Mutating a nanobody against a propanediol dehydratase subunit

A phenylalanine at the very end of the target sequence sat at the heart of the binding site, surrounded by side chains from a nanobody's three CDR loops and its framework. The target was the medium subunit of propanediol dehydratase from Veillonella. All structures and binding changes described here were computed, not observed in an experiment.

Target sequence: MEVIIAPKPTIMIYHHPNVSVETIQDLLFGIEEEGIPYSLEARAASDDILLMADEASHASALSVGVGCSADTLVLSYKNLPPHQFIYRLRNYKQAKQTMRALGANAARLVKGNPFKTDPGLEVAF

Starting nanobody: EVQLVESGGGLVQAGGSLRLSCVASGIDIEDNLIAWYRQPPGNERDWVATIIGERTFYADSVKGRFTVSRDNAKNTLYLQMNSLEPEDTATYYCWDLRNNIWGQGTLVTVSS

This is the structural model for those sequences.
Amino acid sequence: MEVIIAPKPTIMIYHHPNVSVETIQDLLFGIEEEGIPYSLEARAASDDILLMADEASHASALSVGVGCSADTLVLSYKNLPPHQFIYRLRNYKQAKQTMRALGANAARLVKGNPFKTDPGLEVAF
Amino acid sequence: EVQLVESGGGLVQAGGSLRLSCVASGIDIEDNLIAWYRQPPGNERDWVATIIGERTFYADSVKGRFTVSRDNAKNTLYLQMNSLEPEDTATYYCWDLRNNIWGQGTLVTVSS
């Protein structure tokens, strides 16, 4: 009997084409430290980073999405009402520790664990 | 079954105060992400306030006037509303992000 295996569910990260893995490496370390897999996908650049994160959350089998522009990271979840974000971090290149906390929180959202608090993370949900 | 029950709404004159309660069952409020929203008549639901750990967050329209808090022993989320304005008239809901569960709502009417 042949077993059909569905793709491994991941947190989905949508990023502008000019954002490299190196630039967001601390975000990725934060997710990896919490033991949750992620997928990266380049998407057409858009000024609406909240929409990008929301689309990523709906594309994610774990219902958690991250949108990455050149200067802003947004964490979203499939249930989120319109125009909200769980976390937003602006100017993330100057805030590597906060970027790592955001990644950990994306994974903690999947697991149901308490979030790390960091004064650099904005909230509106 | 997860359930959220709001109470404490009513009629109040502008400048007055009210305290809303949201009692949760089926989940521990300490371990979940529960926020306050409101729906003005004929409009969509708007985010009001969230508490995460010991940190609180507010929509600009209520900052300085509303305070969110919780009592983990009573499994209850509170919204203290001061300096109420007619524009605060709405049905107030609590919402659980993970389960996508809304309470039934409690009506707040602020008269001139």

Numbering runs sequentially along each chain and follows no antibody scheme. The target's phenylalanine, F125, touched the binder's L33, Y37, W47, T50, I52 and L97, while the target's N79, L80 and P81 lay against the binder's W95. Each mutant was made from the best design so far, initially the starting nanobody.

The first mutation, F57M, replaced a CDR2 phenylalanine that rested on the target's V123. The mutant was predicted to bind far more loosely than the starting design. It could not be placed reliably on the target, which suggested that a flexible methionine, though hydrophobic, was a poor substitute for a flat, rigid ring.

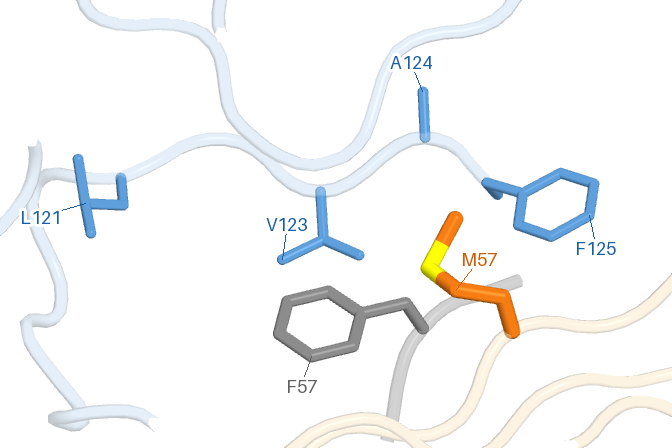
F57M is shown with the old side chain in gray, the new one in orange and the target's L121, V123, A124 and F125 in blue. These views use one predicted model apiece and draw its polar contacts as dashes; the text counts only contacts that most of the models share.

L33V+L97I changed two leucines. L33 in CDR1 touched the target's F115 and F125, while L97 in CDR3 touched its Y77, I86 and F125 and made a backbone hydrogen bond to its N79. Modelled binding dropped steeply, and no dependable binding position emerged. Both replacements branch close to the backbone and may have fitted the aromatic surface poorly, but this mutant could not separate their effects.

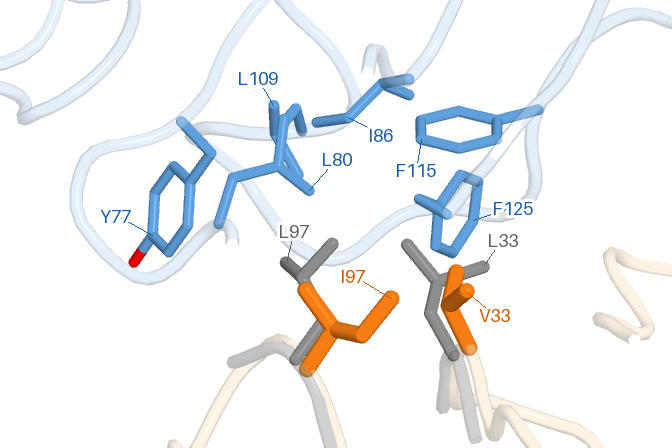
L33V+L97I is laid onto the earlier pose beside the target's Y77, I86, F115 and F125.

N100D put a negative charge on a CDR3 residue that lay against the target's N79. The prediction was a far less potent binder than the best design so far, with an uncertain placement. Aspartate has nearly the shape of asparagine, so the charge or the loss of the amide was the likely cause.

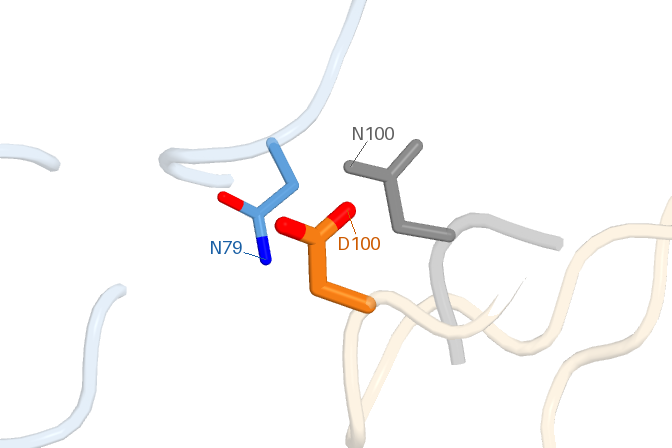
N100D is shown beside the target's N79.

I52V+R55I altered CDR2, where I52 touched the target's F115, V123 and F125, and R55 touched its T117. Predicted affinity decreased sharply, and the complex was left ill defined. Valine may have underfilled the hydrophobic cluster, although R55I could also have contributed.

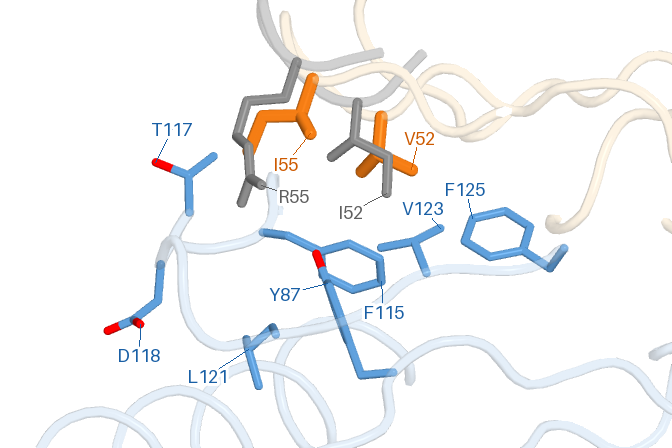
I52V+R55I is laid onto the earlier pose near the target's F115, T117, V123 and F125.

R55N exchanged the arginine on the target's T117 for a shorter, neutral amide. Next to the best design so far, this mutant was predicted to bind better, and it was carried forward. N55 only grazed T117, so the contacts did not explain the gain, but the long, charged side chain appeared dispensable.

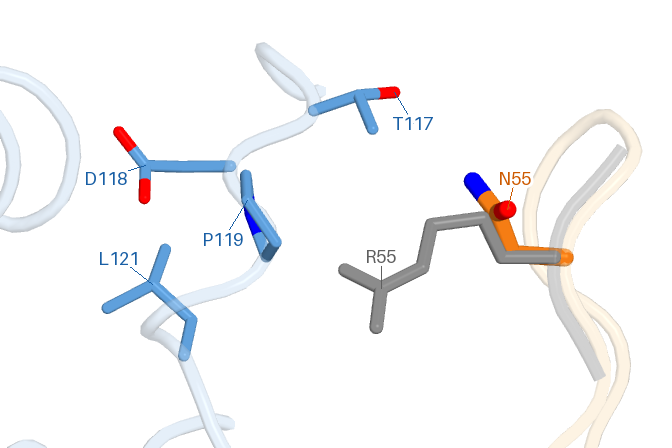
R55N is shown near the target's T117, D118, P119 and L121.

N100R placed a long, positive side chain where asparagine met the target's N79. In the model it looked like a much worse binder than the best design so far, now the R55N design. No convincing arrangement was found. Since aspartate had also fared badly, the site seemed to suit asparagine better than a charge of either sign.

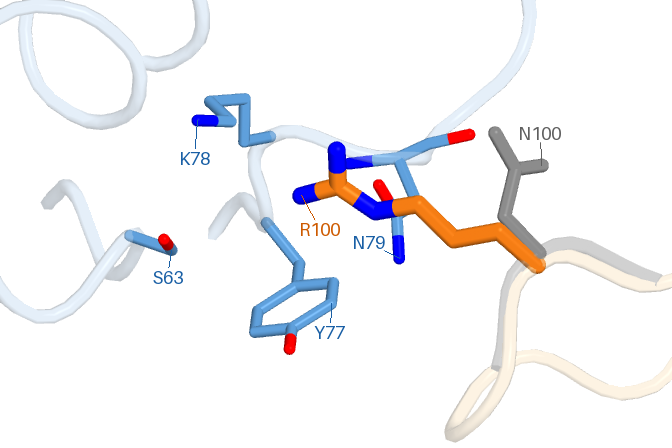
N100R is laid onto the earlier pose near the target's S63, Y77, K78 and N79.

R98D+N100D made two CDR3 positions acidic. R98 had a backbone hydrogen bond to the target's N79, leaned on its L109 and hydrogen-bonded to that leucine's backbone, while N100 touched N79. Binding was predicted to be looser than for the best design so far. The nanobody sat differently on the target, and neither aspartate kept a stable contact, suggesting that the acidic loop no longer suited its original site.

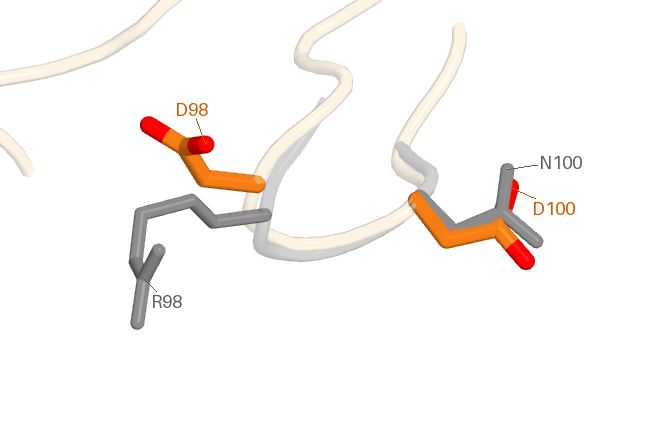
R98D+N100D is shown with the old binder laid onto the new pose and no target residue close enough to draw.

L33R+F57L replaced the leucine against the target's F115 and F125 and the ring against its V123. Computed binding fell a long way, leaving no trustworthy pose. Burying a charge among phenylalanines is usually costly, and losing the ring at position 57 may have added to the damage.

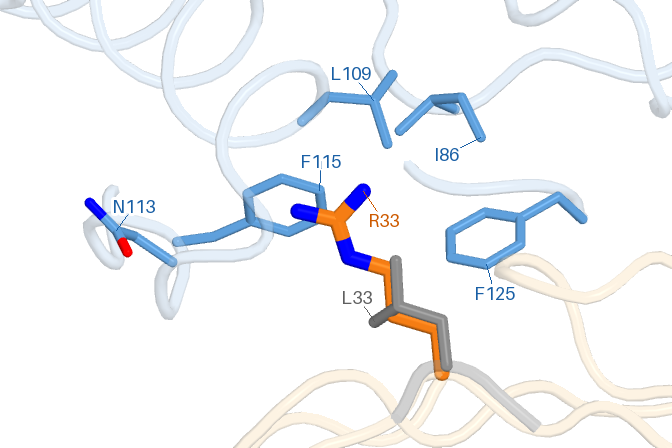
L33R is laid onto the earlier pose near the target's I86, L109, F115 and F125.

R98D alone changed the residue that engaged the target's N79 and L109. The model suggested that this made the binder much less potent than the best design so far, and its position was unresolved. A short, negative side chain cannot donate arginine's hydrogen bond and may have been repelled by the backbone oxygen of L109.

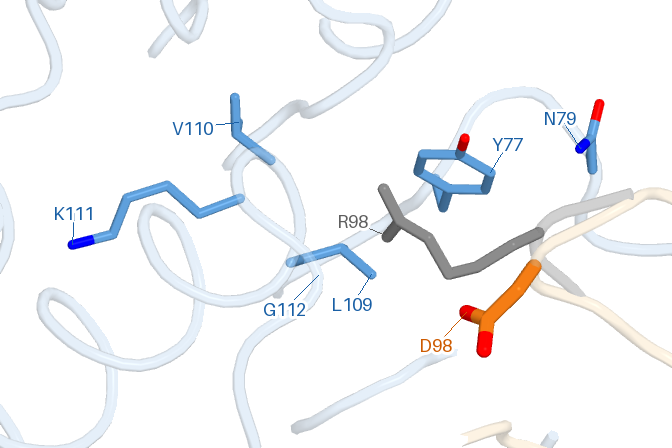
R98D is laid onto the earlier pose near the target's N79, L109, V110 and K111.

I52A+F57L shrank two CDR2 residues that together covered the target's F115, V123 and F125. The mutant's expected affinity decreased greatly. It found no clear seat on the target, plausibly because too much hydrophobic surface was removed, though neither mutation could be blamed alone.

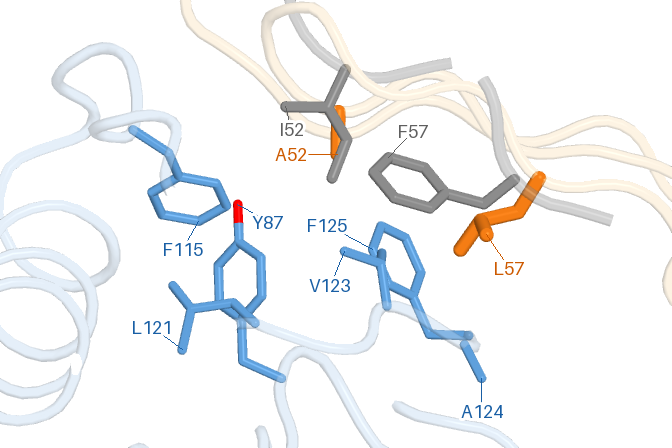
I52A+F57L is shown near the target's F115, V123, A124 and F125.

L33Q+N100S put a polar amide in place of the leucine on the target's F115 and F125 and shortened the residue beside its N79. Compared with the best design so far, it bound far worse in the model, without a settled orientation. Glutamine probably suited the aromatic patch poorly, but serine's share of the loss was unknown.

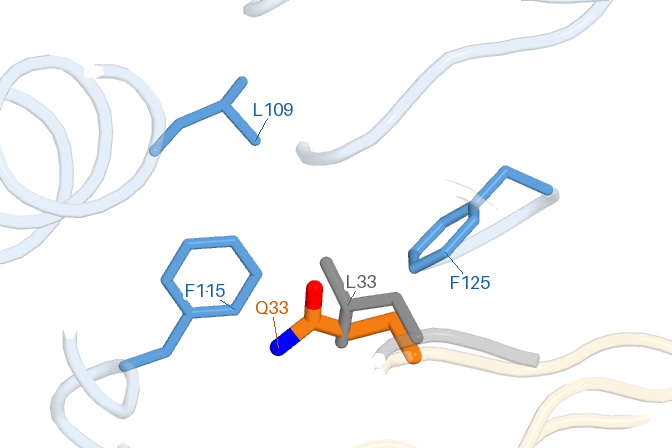
L33Q is laid onto the earlier pose beside the target's L109, F115 and F125.

L97I, now on its own, moved the branch point of the leucine that touched the target's Y77, I86 and F125 and made a backbone hydrogen bond to its N79. The modelled mutant looked like a far worse binder than the best design so far. I97 kept Y77 and the hydrogen bond but traded I86 and F125 for the target's L80. The pose shifted, the binder's Y37 and W102 lost the target's P81, and R98 lost its backbone bond to N79. A change of shape alone apparently disturbed contacts well beyond the mutated residue.

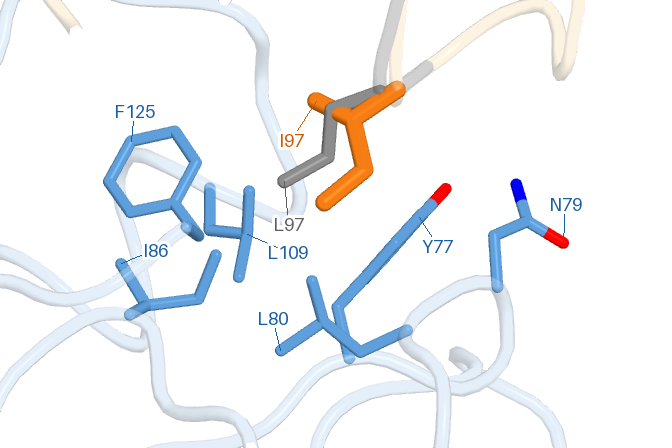
L97I is shown among the target's Y77, N79, L80, I86 and F125.

F57Y+R98H added a hydroxyl to the ring on the target's V123 and put histidine in place of the arginine at its N79 and L109. This mutant was predicted to bind more tightly than the best design so far, and both mutations were kept alongside R55N. Y57 still rested on V123. H98 retained the backbone bond to N79 and the contact with L109, but not the hydrogen bond to that leucine's backbone. That bond thus seemed unnecessary, although the contacts did not explain the gain and neither mutation could be credited alone.

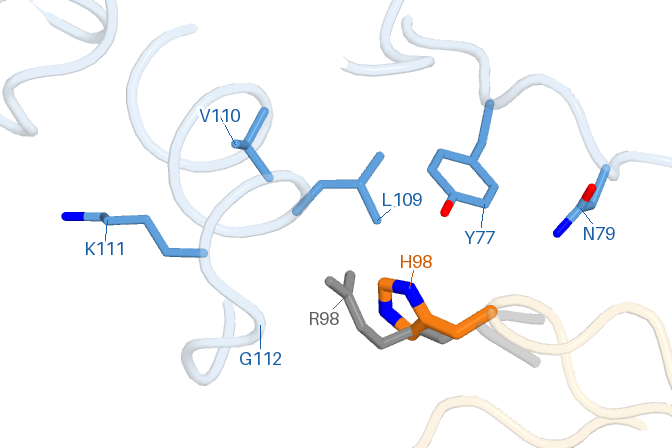
R98H is shown near the target's Y77, N79, L109 and V110.

Y57F+L97A restored phenylalanine against the target's V123 and cut back the leucine that touched its Y77 and F125 and bonded through the backbone to its N79. Predicted binding dropped heavily from that of the best design so far, and no reliable complex formed. Phenylalanine had served in earlier designs, so a cavity left by alanine was the likelier cause.

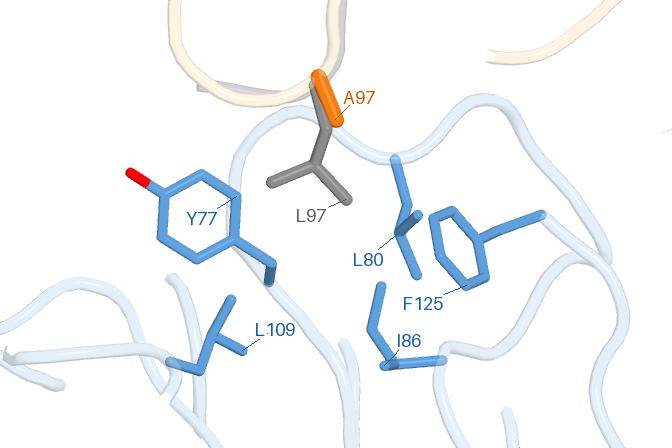
L97A is laid onto the earlier pose near the target's Y77, L80, I86 and F125.

Y57R swapped the ring on the target's V123 for a flexible, charged chain. It was expected to leave the binder far less potent than the best design so far. Its placement was uncertain, as with methionine, supporting the inference that this position needed an aromatic ring.

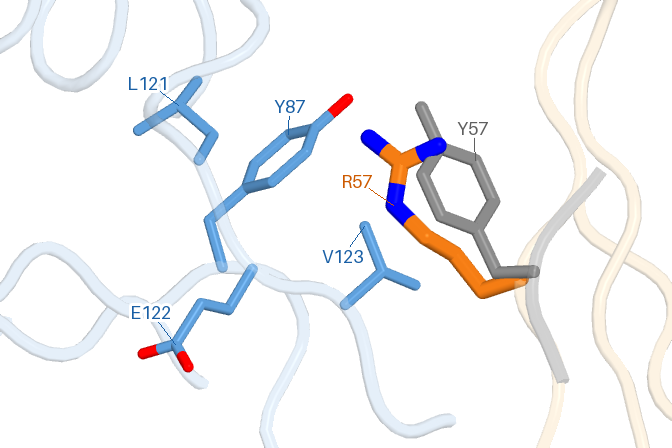
Y57R is laid onto the earlier pose near the target's Y87, L121, E122 and V123.

N100K replaced the asparagine beside the target's N79 with lysine. Computed affinity decreased steeply, and no well-defined binding mode remained. The result echoed those for aspartate and arginine, again suggesting that charge was unwelcome here.

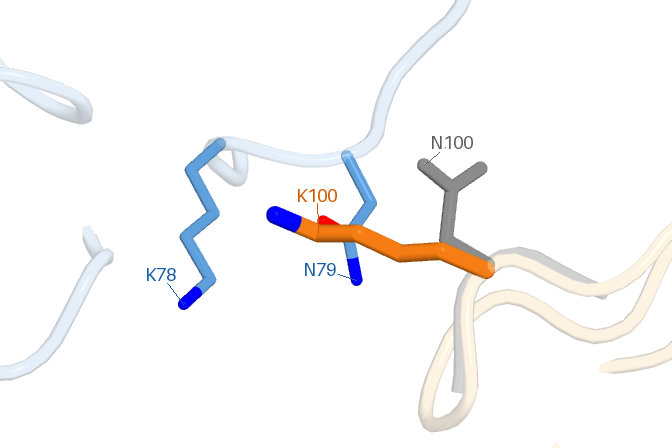
N100K is laid onto the earlier pose beside the target's K78 and N79.

The best design overall carried R55N+F57Y+R98H. It was predicted to bind far better than the starting nanobody, and its interface was modelled with confidence.

Final nanobody: EVQLVESGGGLVQAGGSLRLSCVASGIDIEDNLIAWYRQPPGNERDWVATIIGENTYYADSVKGRFTVSRDNAKNTLYLQMNSLEPEDTATYYCWDLHNNIWGQGTLVTVSS

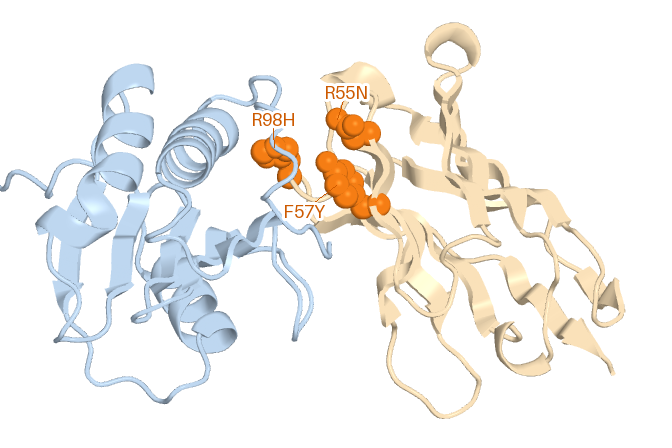
The final complex is shown with the target in pale blue, the binder in pale orange and the side chains changed by R55N+F57Y+R98H as orange spheres.

For this target, the predictions favored a close hydrophobic fit around F125 and the nearby F115, V123 and Y77, supplied by the binder's L33, I52 and L97. Leucine at 97 had the clearest support, since even isoleucine was disruptive, whereas positions 33 and 52 were changed only in double mutants. The binder's Y37, W47, T50, W95 and W102 completed the contacts around the target's F125 and N79 to P81, but were never varied.

Elsewhere on the binder, the predictions favored an aromatic ring at 57 against the target's V123, histidine or arginine at 98 against its L109, and asparagine at 100 beside its N79. Tyrosine at 57 with histidine at 98 was the best pairing tried, and asparagine was preferred to arginine at the peripheral position 55. The changes to avoid, by prediction, were smaller or polar residues in the hydrophobic cluster, loss of the ring at 57, aspartate at 98 and either charge at 100.